Scientist: The target residue that catches my eye is a phenylalanine on a helix crowded with glutamates: a greasy ring beside a patch of negative charge. The target is a DUF302 domain-containing protein from Cytophagales, and its sequence is: MSLTTFTNTHVVLTSAKPFTQAIKDIQAEMGRASTEVLGDKLSASKDFAEFEEEMSFLAGRSNFINVGLLNWGKVMSRVPISMKAVLFVIGNPLTARKLLEAGGPAVGLYLPTKIYVYEDTDGVTKVTYDQLSPVMAQYDNPQLATVAAAIDKALANLADKAAN
The binder is an 83-residue minibinder, and its starting sequence is: SVLEKKLARAQIKLRIYTEGLIELVEGFEKEGPASISKITGEELDLSDEDLIEYFEDQVEYISEEIVKIIARIAELEKLVAAQ

Folding the sequences together gives this model.
């Protein structure tokens, strides 16, 4: 058993938008494809170059694909507790390839990444995510750090589109 | 050419999202982009009007990208013809 600890960077944007508007705005920036659809595209592709073309086609203008979502508000309504919160599972296999090539299979635990939109207890919309660079820093790998920094910029831009 | 391939892909995307918009506006129940967006809209508690806005935004964005690509191709063709 091996244990490590590391510092993480948690980003929270406060938005003047209503929750539903932030959801609409983040959705507009992302492509949509379930992991089942991505798996089907991978199986149908003759080689990686063809798969890259399919992923570029599916990606939104942010270069992210929303591969899943969890509407915690719907889950909590069954308790019942009123809450507005959606977790977006987002990534792009082309970027994941770069991280896996640079850092090996261990980095796959952190792929895909996530961005979270919720309404706090005061009714204020929040957009939040954890940066990837601090997580990747545990591997002390310059190539991994370079790709992770690019993803952090893309996450920041996506969060800004959602919040502002 | 890289630009011509990019144009062809953008035109396919435009057609797909335009068809999805028509399906939503006209109320057709097809197995197309609109049906996939209705599933996502239900998960996000979005109305049909919200989904229509989504498709309108995608069509507008892709249309603007196509105009830029066509302009760039025309610029390059002028440079080649001037040789």
């Amino acid at each position: 058993m091996s244990l490590t600890t590391f510092t993480n960077t948690h980003v929270v944007l406060t938005s003047a938008k209503p929750f539903t508007q932030a959801i609409k705005d983040i959705q507009a920036e992302m492509g949509r494809a379930s992991t089942e659809v991505l798996g089907d595209k991978l199986s149908a592709s003759k080689d990686f170059a063809e798969f890259e073309e399919e992923m570029s086609f599916l990606a939104g203008r942010s270069n992210f694909i929303n591969v899943g979502l969890l509407n915690w508000g719907k889950v909590m309504s069954r308790v019942p507790i009123s809450m507005k919160a959606v977790l977006f599972v987002i990534g792009n296999p082309l970027t994941a390839r770069k991280l896996l090539e640079a850092g090996g299979p261990a980095v796959g635990l952190y792929l895909p990444t996530k961005i979270y939109v919720y309404e706090d207890t005061d009714g204020v919309t929040k957009v939040t995510y954890d940066q990837l660079s601090p997580v990747m820093a545990q591997y002390d790998n310059p190539q991994l750090a370079t790709v992770a920094a690019a993803i952090d910029k893309a996450l920041a831009n996506l969060a800004d589109k959602a919040a502002n | 050419s890289v630009l011509e391939k990019k144009l062809a892909r953008a035109q396919i995307k435009l057609r797909i999202y335009t068809e999805g918009l028509i399906e939503l506006v006209e109320g057709f129940e097809k197995e197309g982009p609109a049906s996939i967006s209705k599933i996502t809209g239900e998960e996000l508690d979005l109305s049909d009007e919200d989904l229509i806005e989504y498709f309108e935004d995608q069509v507008e964005y892709i249309s603007e990208e196509i105009v830029k690509i066509i302009a760039r191709i025309a610029e390059l063709e002028k440079l080649v013809a001037a040789q």
On the target, the ring is Phe57 and the acids are Glu50, Glu52, Glu53 and Glu54. What do we know about the starting pose?

Colleague: Very little, because the model does not settle on a trustworthy one. Keep in mind that the structures and verdicts we discuss are all computed, and no affinity has been measured.

Scientist: Start with a double variant: glutamate 43 to aspartate, in a binder loop, and tyrosine 61 to tryptophan, on the binder's helix 3. How does it fare?

Colleague: It is far more likely to bind, by the model, and becomes the running best with both mutations. There are no reliable earlier contacts to compare. Now binder Asp43 forms a salt bridge with target Arg32 and rests against target Leu69, while its backbone hydrogen-bonds to target Asn71. Binder Trp61 lies over target Gly60 and Arg61. A broad aromatic plausibly suits that surface, but the two mutations arrive together, so neither earns the credit alone.

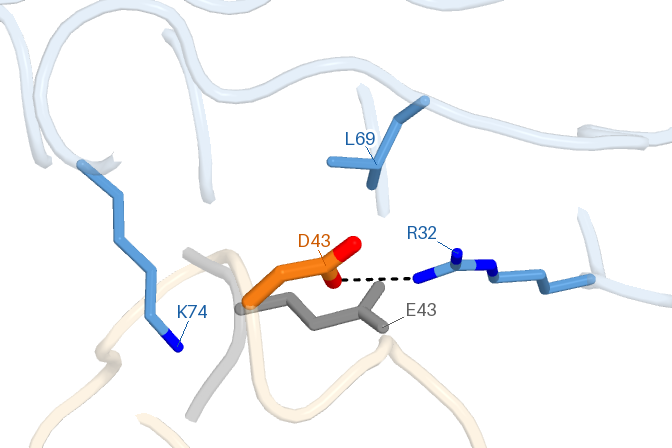
Glutamate 43 to aspartate in close-up, with the old side chain gray, the new one orange and target residues Arg32, Leu69 and Lys74 blue. Here and below, any dashes link polar atoms that lie close in one sampled model; the text counts only contacts that most of the models share.

Scientist: On helix 1, binder Ile12 touches target Glu53. What about isoleucine 12 to arginine, putting a positive charge near the acids?

Colleague: That is predicted to be strongly deleterious, so the running best stands. Arg12 does reach target Ala49, Glu50 and Glu53. Meanwhile binder Arg9 gives up its salt bridge with target Glu52 and its contacts with target Ala49 and Glu53. My inference is that two arginines crowd the same acidic patch, and like charges repel.

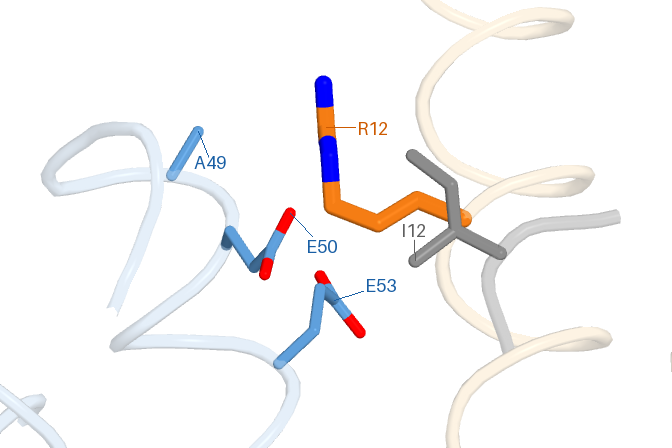
Isoleucine 12 to arginine, shown with target residues Ala49, Glu50 and Glu53.

Scientist: Back in the loop, what does aspartate 43 to alanine do?

Colleague: It is less likely to bind, by the model, and is not kept. The salt bridge with target Arg32 disappears, as does the contact with target Leu69. The backbone bond from residue 43 to target Asn71 survives, but the one from binder Thr40 to target Arg32 does not. The likely reason is simple: alanine has no charge to offer an arginine.

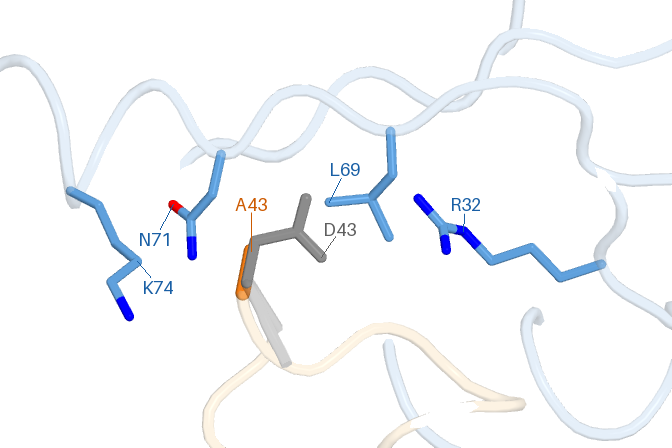
Aspartate 43 to alanine, shown with target residues Arg32, Leu69, Asn71 and Lys74.

Scientist: Binder Ile39, on helix 2, only grazes target Arg32. Would isoleucine 39 to glutamate matter?

Colleague: Yes, the model predicts a large loss, and the mutation is dropped. Glu39 makes no lasting contact with the target. Elsewhere, binder Arg9 leaves target Ala49, Glu52 and Glu53 for a salt bridge with target Glu54 and a contact with target Phe57, while binder Lys5 pairs with target Glu53. These contacts show a rearrangement, but they don't explain why it costs so much.

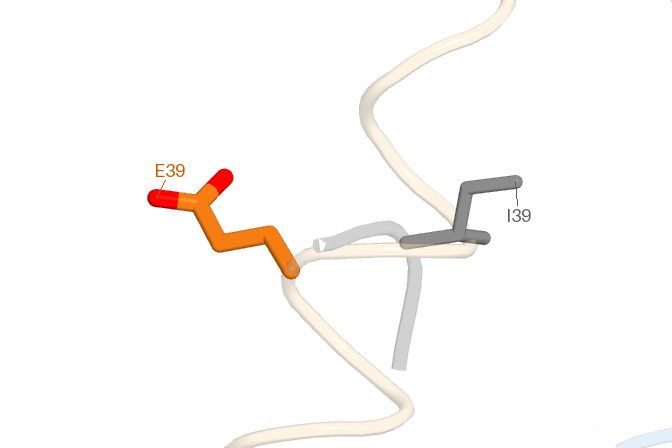
Isoleucine 39 to glutamate, with the old binder laid onto the new pose and no target residue close enough to be drawn.

Scientist: Now helix 3, with two mutations at once: aspartate 57 to asparagine and isoleucine 62 to threonine.

Colleague: Together they are predicted to be strongly deleterious; the model no longer finds a pose it trusts, and the running best is unchanged. Before, binder Asp57 held target Arg61 in a salt bridge, and binder Ile62 sat against target Phe57. Asparagine lacks the charge and threonine is less greasy, so either change could hurt. This variant can't say which one does.

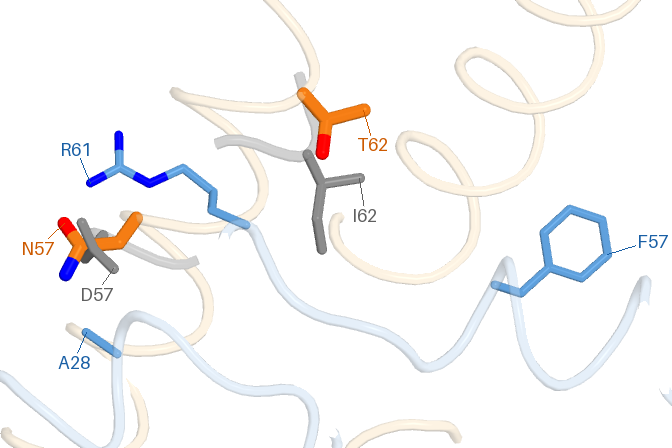
Aspartate 57 to asparagine and isoleucine 62 to threonine, shown with target residues Ala28, Phe57 and Arg61.

Scientist: Binder Tyr54, also on helix 3, covers target Gln27 and Ala28. How about tyrosine 54 to leucine?

Colleague: It is predicted to be neutral, and the running best keeps its tyrosine. Leu54 still covers target Ala28 but trades Gln27 for target Lys24. Presumably a sizeable, largely apolar side chain is enough here, with or without a ring.

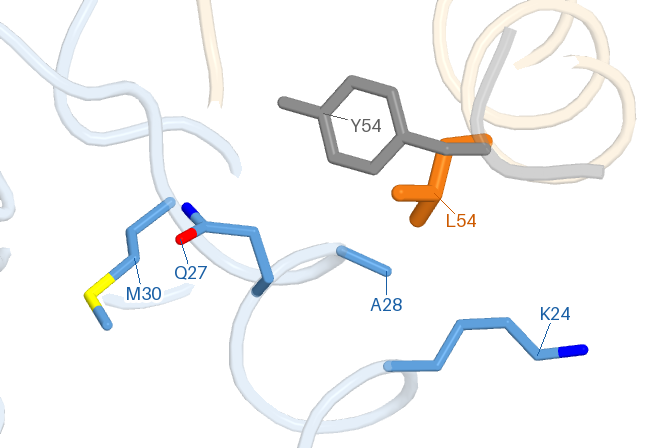
Tyrosine 54 to leucine, shown with target residues Lys24, Gln27, Ala28 and Met30.

Scientist: And tyrosine 54 to glutamate?

Colleague: This variant is less likely to bind, by the model, so it is set aside. Glu54 hydrogen-bonds to target Gln27 and stays against target Ala28, and binder Asp43 picks up a contact with target Lys74. On paper little is lost. My inference is that a charged group is a poor substitute for apolar bulk at this spot, which also fits the leucine result.

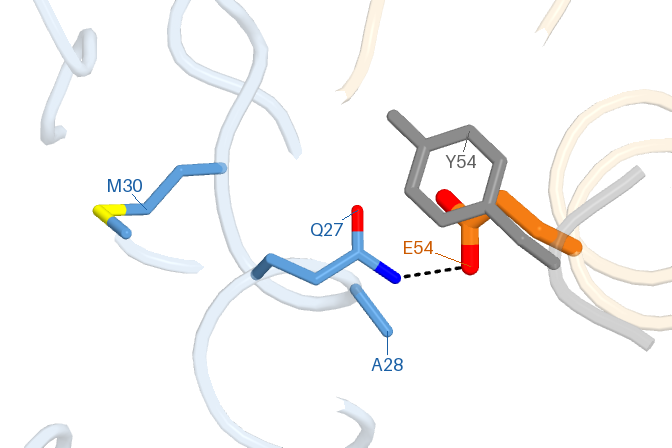
Tyrosine 54 to glutamate, shown with target residues Gln27, Ala28 and Met30.

Scientist: Binder Lys13, on helix 1, lies against target Glu53. What does lysine 13 to arginine bring?

Colleague: No real change: the mutation is predicted to be neutral and isn't carried forward. Arg13 stays against target Glu53 and adds a salt bridge with it. Since both side chains are positive, it makes sense that either one suits an acidic neighbour.

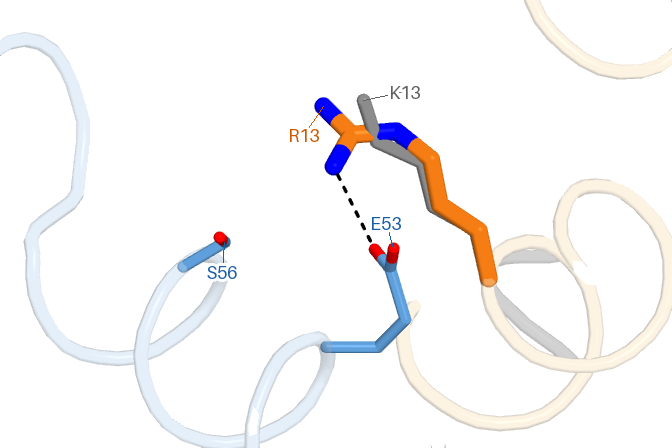
Lysine 13 to arginine, shown with target residues Glu53 and Ser56.

Scientist: Then take aspartate 57 to phenylalanine by itself, swapping a charge for a ring.

Colleague: By the model, it is far less likely to bind, and the running best stays put. The salt bridge with target Arg61 is gone, though the new ring touches target Ala28, Glu29 and Arg61. The whole pose shifts. Binder Arg9 loses target Ala49, Glu52 and Glu53, while the side chain of binder Lys13 now bonds to the backbone of target Phe57 and Ala59. A bulky, uncharged ring probably can't stand in for a small acid facing an arginine.

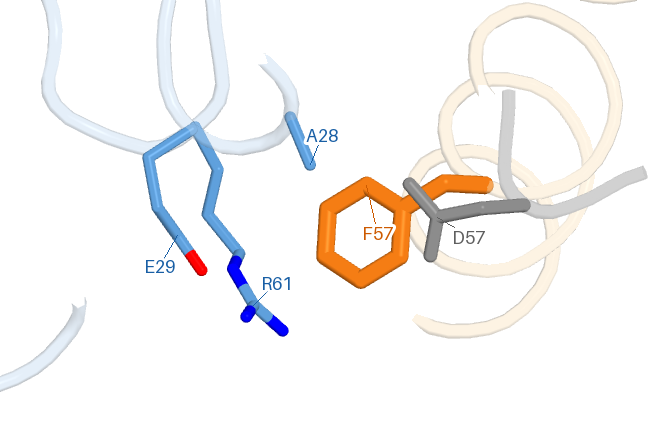
Aspartate 57 to phenylalanine, shown with target residues Ala28, Glu29 and Arg61.

Scientist: Try two distant positions together: arginine 9 to alanine on helix 1, and aspartate 43 to threonine in the loop.

Colleague: The pair is predicted to be deleterious, and neither mutation is kept. Binder Arg9 had salt bridges with target Glu52 and Glu53 and lay against Ala49; Ala9 hardly reaches Glu53. Thr43 retains only the backbone bond to target Asn71. Nearby, binder Thr40 shifts its backbone bond from target Arg32 to Gln27, and binder Leu44 loses target Phe88. Both mutations remove a charge that was paired, so the damage can't be divided between them.

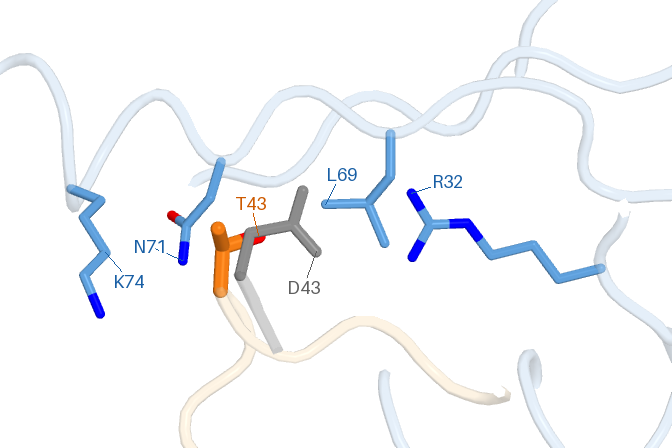
Aspartate 43 to threonine, from the double variant, shown with target residues Arg32, Leu69, Asn71 and Lys74.

Scientist: Another pair: lysine 13 to glutamine and aspartate 57 to threonine.

Colleague: The predicted loss is large, and the running best remains as it was. Gln13 still lies against target Glu53, but Thr57 only brushes target Ala28 and Arg61, without the salt bridge. Two small gains appear: binder Glu53 meets target Lys24, and the side chain of binder Tyr54 bonds to the backbone of target Met30. Losing two charges that faced opposite charges is a plausible cause, though the shares are unknown.

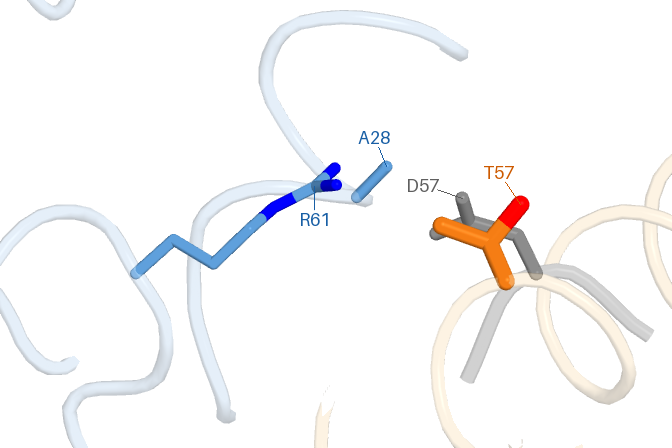
Aspartate 57 to threonine, from the double variant, shown with target residues Ala28 and Arg61.

Scientist: What about gentler swaps on helix 1, arginine 9 to lysine with isoleucine 12 to leucine?

Colleague: Even these leave the variant less likely to bind, by the model, and both are dropped. Lys9 keeps the positive charge yet hardly meets target Glu53, and the salt bridges to Glu52 and Glu53 are gone. Leu12 actually touches more, reaching target Ala49, Glu50 and Glu53. The contacts point towards position 9, but only separate variants could settle it.

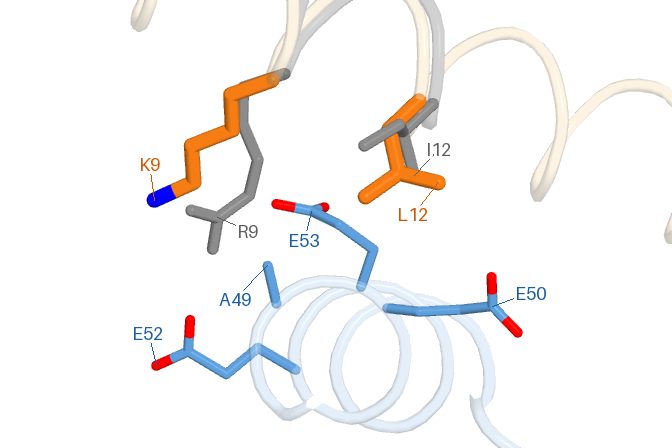
Isoleucine 12 to leucine and arginine 9 to lysine, shown with target residues Ala49, Glu50, Glu52 and Glu53.

Scientist: Consider lysine 13 to glutamate together with aspartate 43 to alanine.

Colleague: That double variant is predicted to be deleterious, so nothing changes in the running best. Glu13 puts a negative charge close to target Glu53, which should be unfavourable. Ala43 again loses target Arg32 and Leu69, and binder Thr40 again drops its backbone bond to Arg32. Alanine 43 is already deleterious alone, so how much glutamate 13 adds remains unclear.

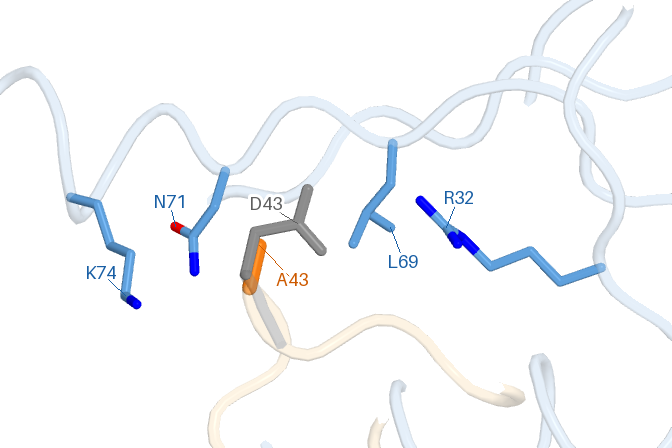
Aspartate 43 to alanine, from the double variant, shown with target residues Arg32, Leu69, Asn71 and Lys74.

Scientist: In the loop, binder Leu46 just grazes target Ile23 and Lys24. Does leucine 46 to tyrosine change that?

Colleague: It does, and it is predicted to be beneficial, so tyrosine 46 joins aspartate 43 and tryptophan 61 in the running best. Tyr46 lies firmly against target Ile23, Lys24 and Gln27. The backbone of binder Glu42 also gains a bond to target Lys74, while binder Leu44 loses target Phe88. The larger aromatic side chain probably helps by covering more of this surface.

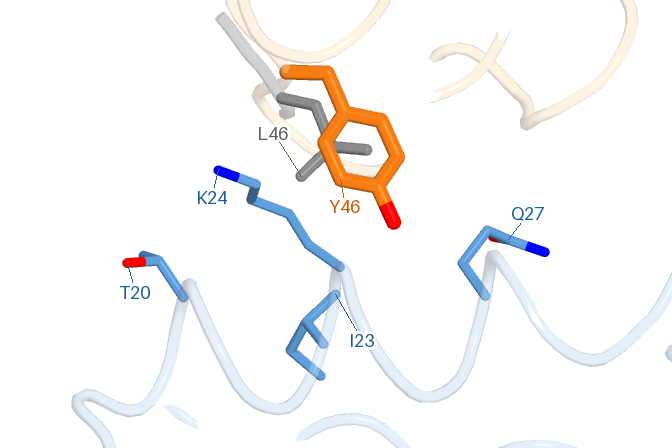
Leucine 46 to tyrosine, shown with target residues Thr20, Ile23, Lys24 and Gln27.

Scientist: With that background, test lysine 13 to glutamine as a single mutation.

Colleague: It is predicted to be strongly deleterious, and lysine stays. Lys13 had been lying against target Glu53; with glutamine, the model can't place the binder with confidence, so there are no new contacts to read. The loss of a positive charge beside an acid is a reasonable suspect.

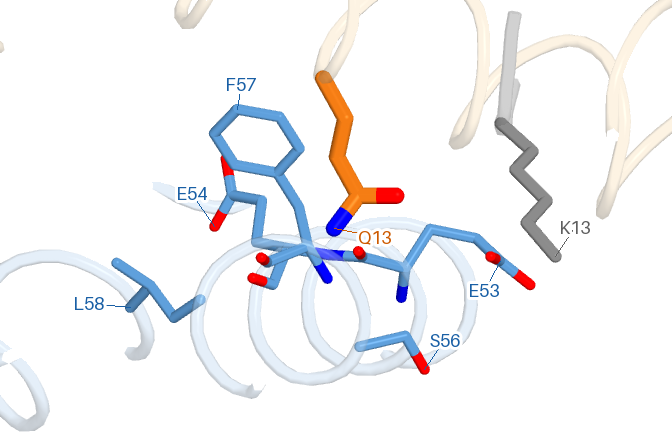
Lysine 13 to glutamine, laid onto the earlier design's pose, with target residues Glu53, Glu54, Ser56, Phe57 and Leu58.

Scientist: And lysine 13 to arginine, now that tyrosine 46 is present?

Colleague: Here it is far less likely to bind, by the model, although the same mutation was neutral before tyrosine 46. The running best keeps its lysine. The pose shifts: Arg13 leaves target Glu53 for Phe57, and its side chain bonds to the backbone of target Ala59. Binder Arg9 loses target Ala49, Glu52 and Glu53. So positive charge alone isn't sufficient at position 13. The contacts record the shift but not its cause.

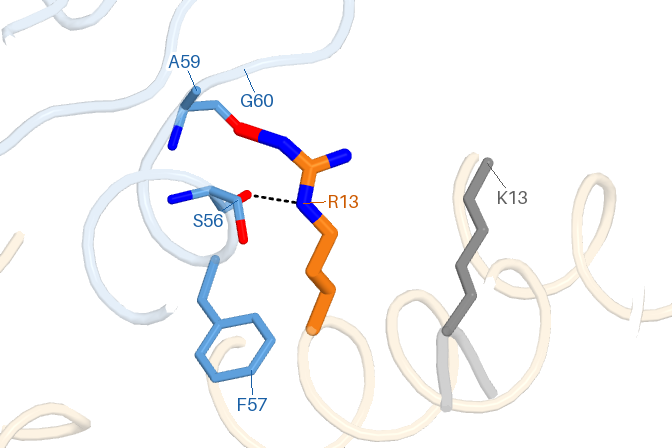
Lysine 13 to arginine, with the old binder laid onto the new pose, and target residues Ser56, Phe57, Ala59 and Gly60.

Scientist: Next, isoleucine 22 to threonine on helix 1, with threonine 40 to valine on helix 2.

Colleague: The two together are predicted to be strongly deleterious, with no pose the model trusts, and neither is adopted. Binder Ile22 had no lasting contact with the target. Binder Thr40 sat against target Gln27, and its backbone bonded to target Arg32. Valine is close to threonine in size but lacks the hydroxyl. The earlier contacts don't explain such a collapse, or assign it to one mutation.

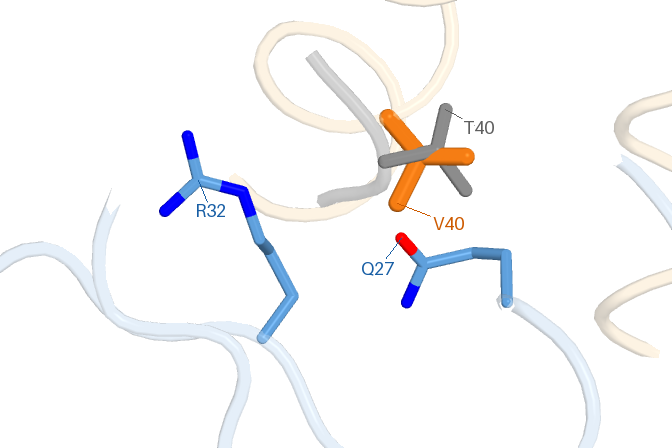
Threonine 40 to valine, from the double variant, shown with target residues Gln27 and Arg32.

Scientist: Pair threonine 40 to valine with tryptophan 61 to tyrosine instead.

Colleague: Again the variant is far less likely to bind, by the model, and again no trustworthy pose emerges, so the running best holds. Binder Trp61 had covered target Phe57, Gly60 and Arg61, and tyrosine is a smaller aromatic. Valine 40 is common to both failed pairs, which makes it suspect, but it is never tested alone.

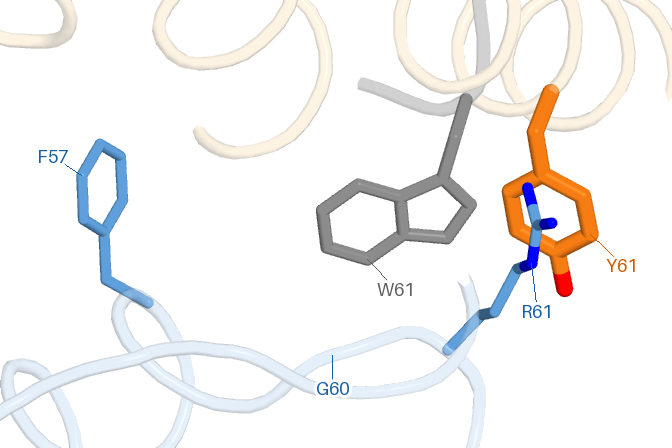
Tryptophan 61 to tyrosine, from the double variant, shown with target residues Phe57, Gly60 and Arg61.

Scientist: So which design ends up best overall?

Colleague: The one carrying aspartate 43, tyrosine 46 and tryptophan 61, predicted to be far more likely to bind than the start. Its sequence is: SVLEKKLARAQIKLRIYTEGLIELVEGFEKEGPASISKITGEDLDYSDEDLIEYFEDQVEWISEEIVKIIARIAELEKLVAAQ

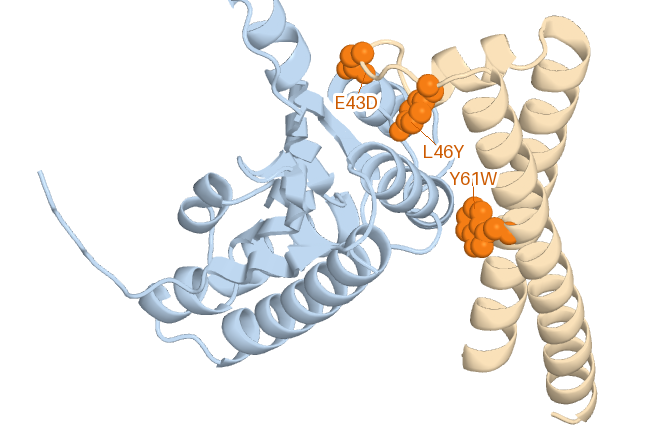
The whole final complex, with the target pale blue, the binder pale orange and the side chains that differ from the start as orange spheres.

Scientist: What does this target want from a binder, then?

Colleague: The predictions favor matching its charges while covering its greasy patches. Against the target's acidic helix, they favor arginine at binder position 9, where alanine and lysine each appear only in losing pairs, and lysine at 13. Glutamine at 13 is deleterious alone, and arginine there depends on the background. Between them, position 12 favors an apolar side chain over another positive charge.

Facing target Arg32 and Arg61, they favor aspartate at 43 and 57. Alanine at 43 and phenylalanine at 57 each fail alone.

For surface coverage, they favor tyrosine at 46 against target Ile23, Lys24 and Gln27, and tyrosine or leucine at 54, but not glutamate. Tryptophan at 61 looks suitable over target Phe57, Gly60 and Arg61, though it is never isolated. Keep isoleucine at 39, where glutamate is costly, and treat changes at 40 and 62 with caution, since both are seen only in losing pairs.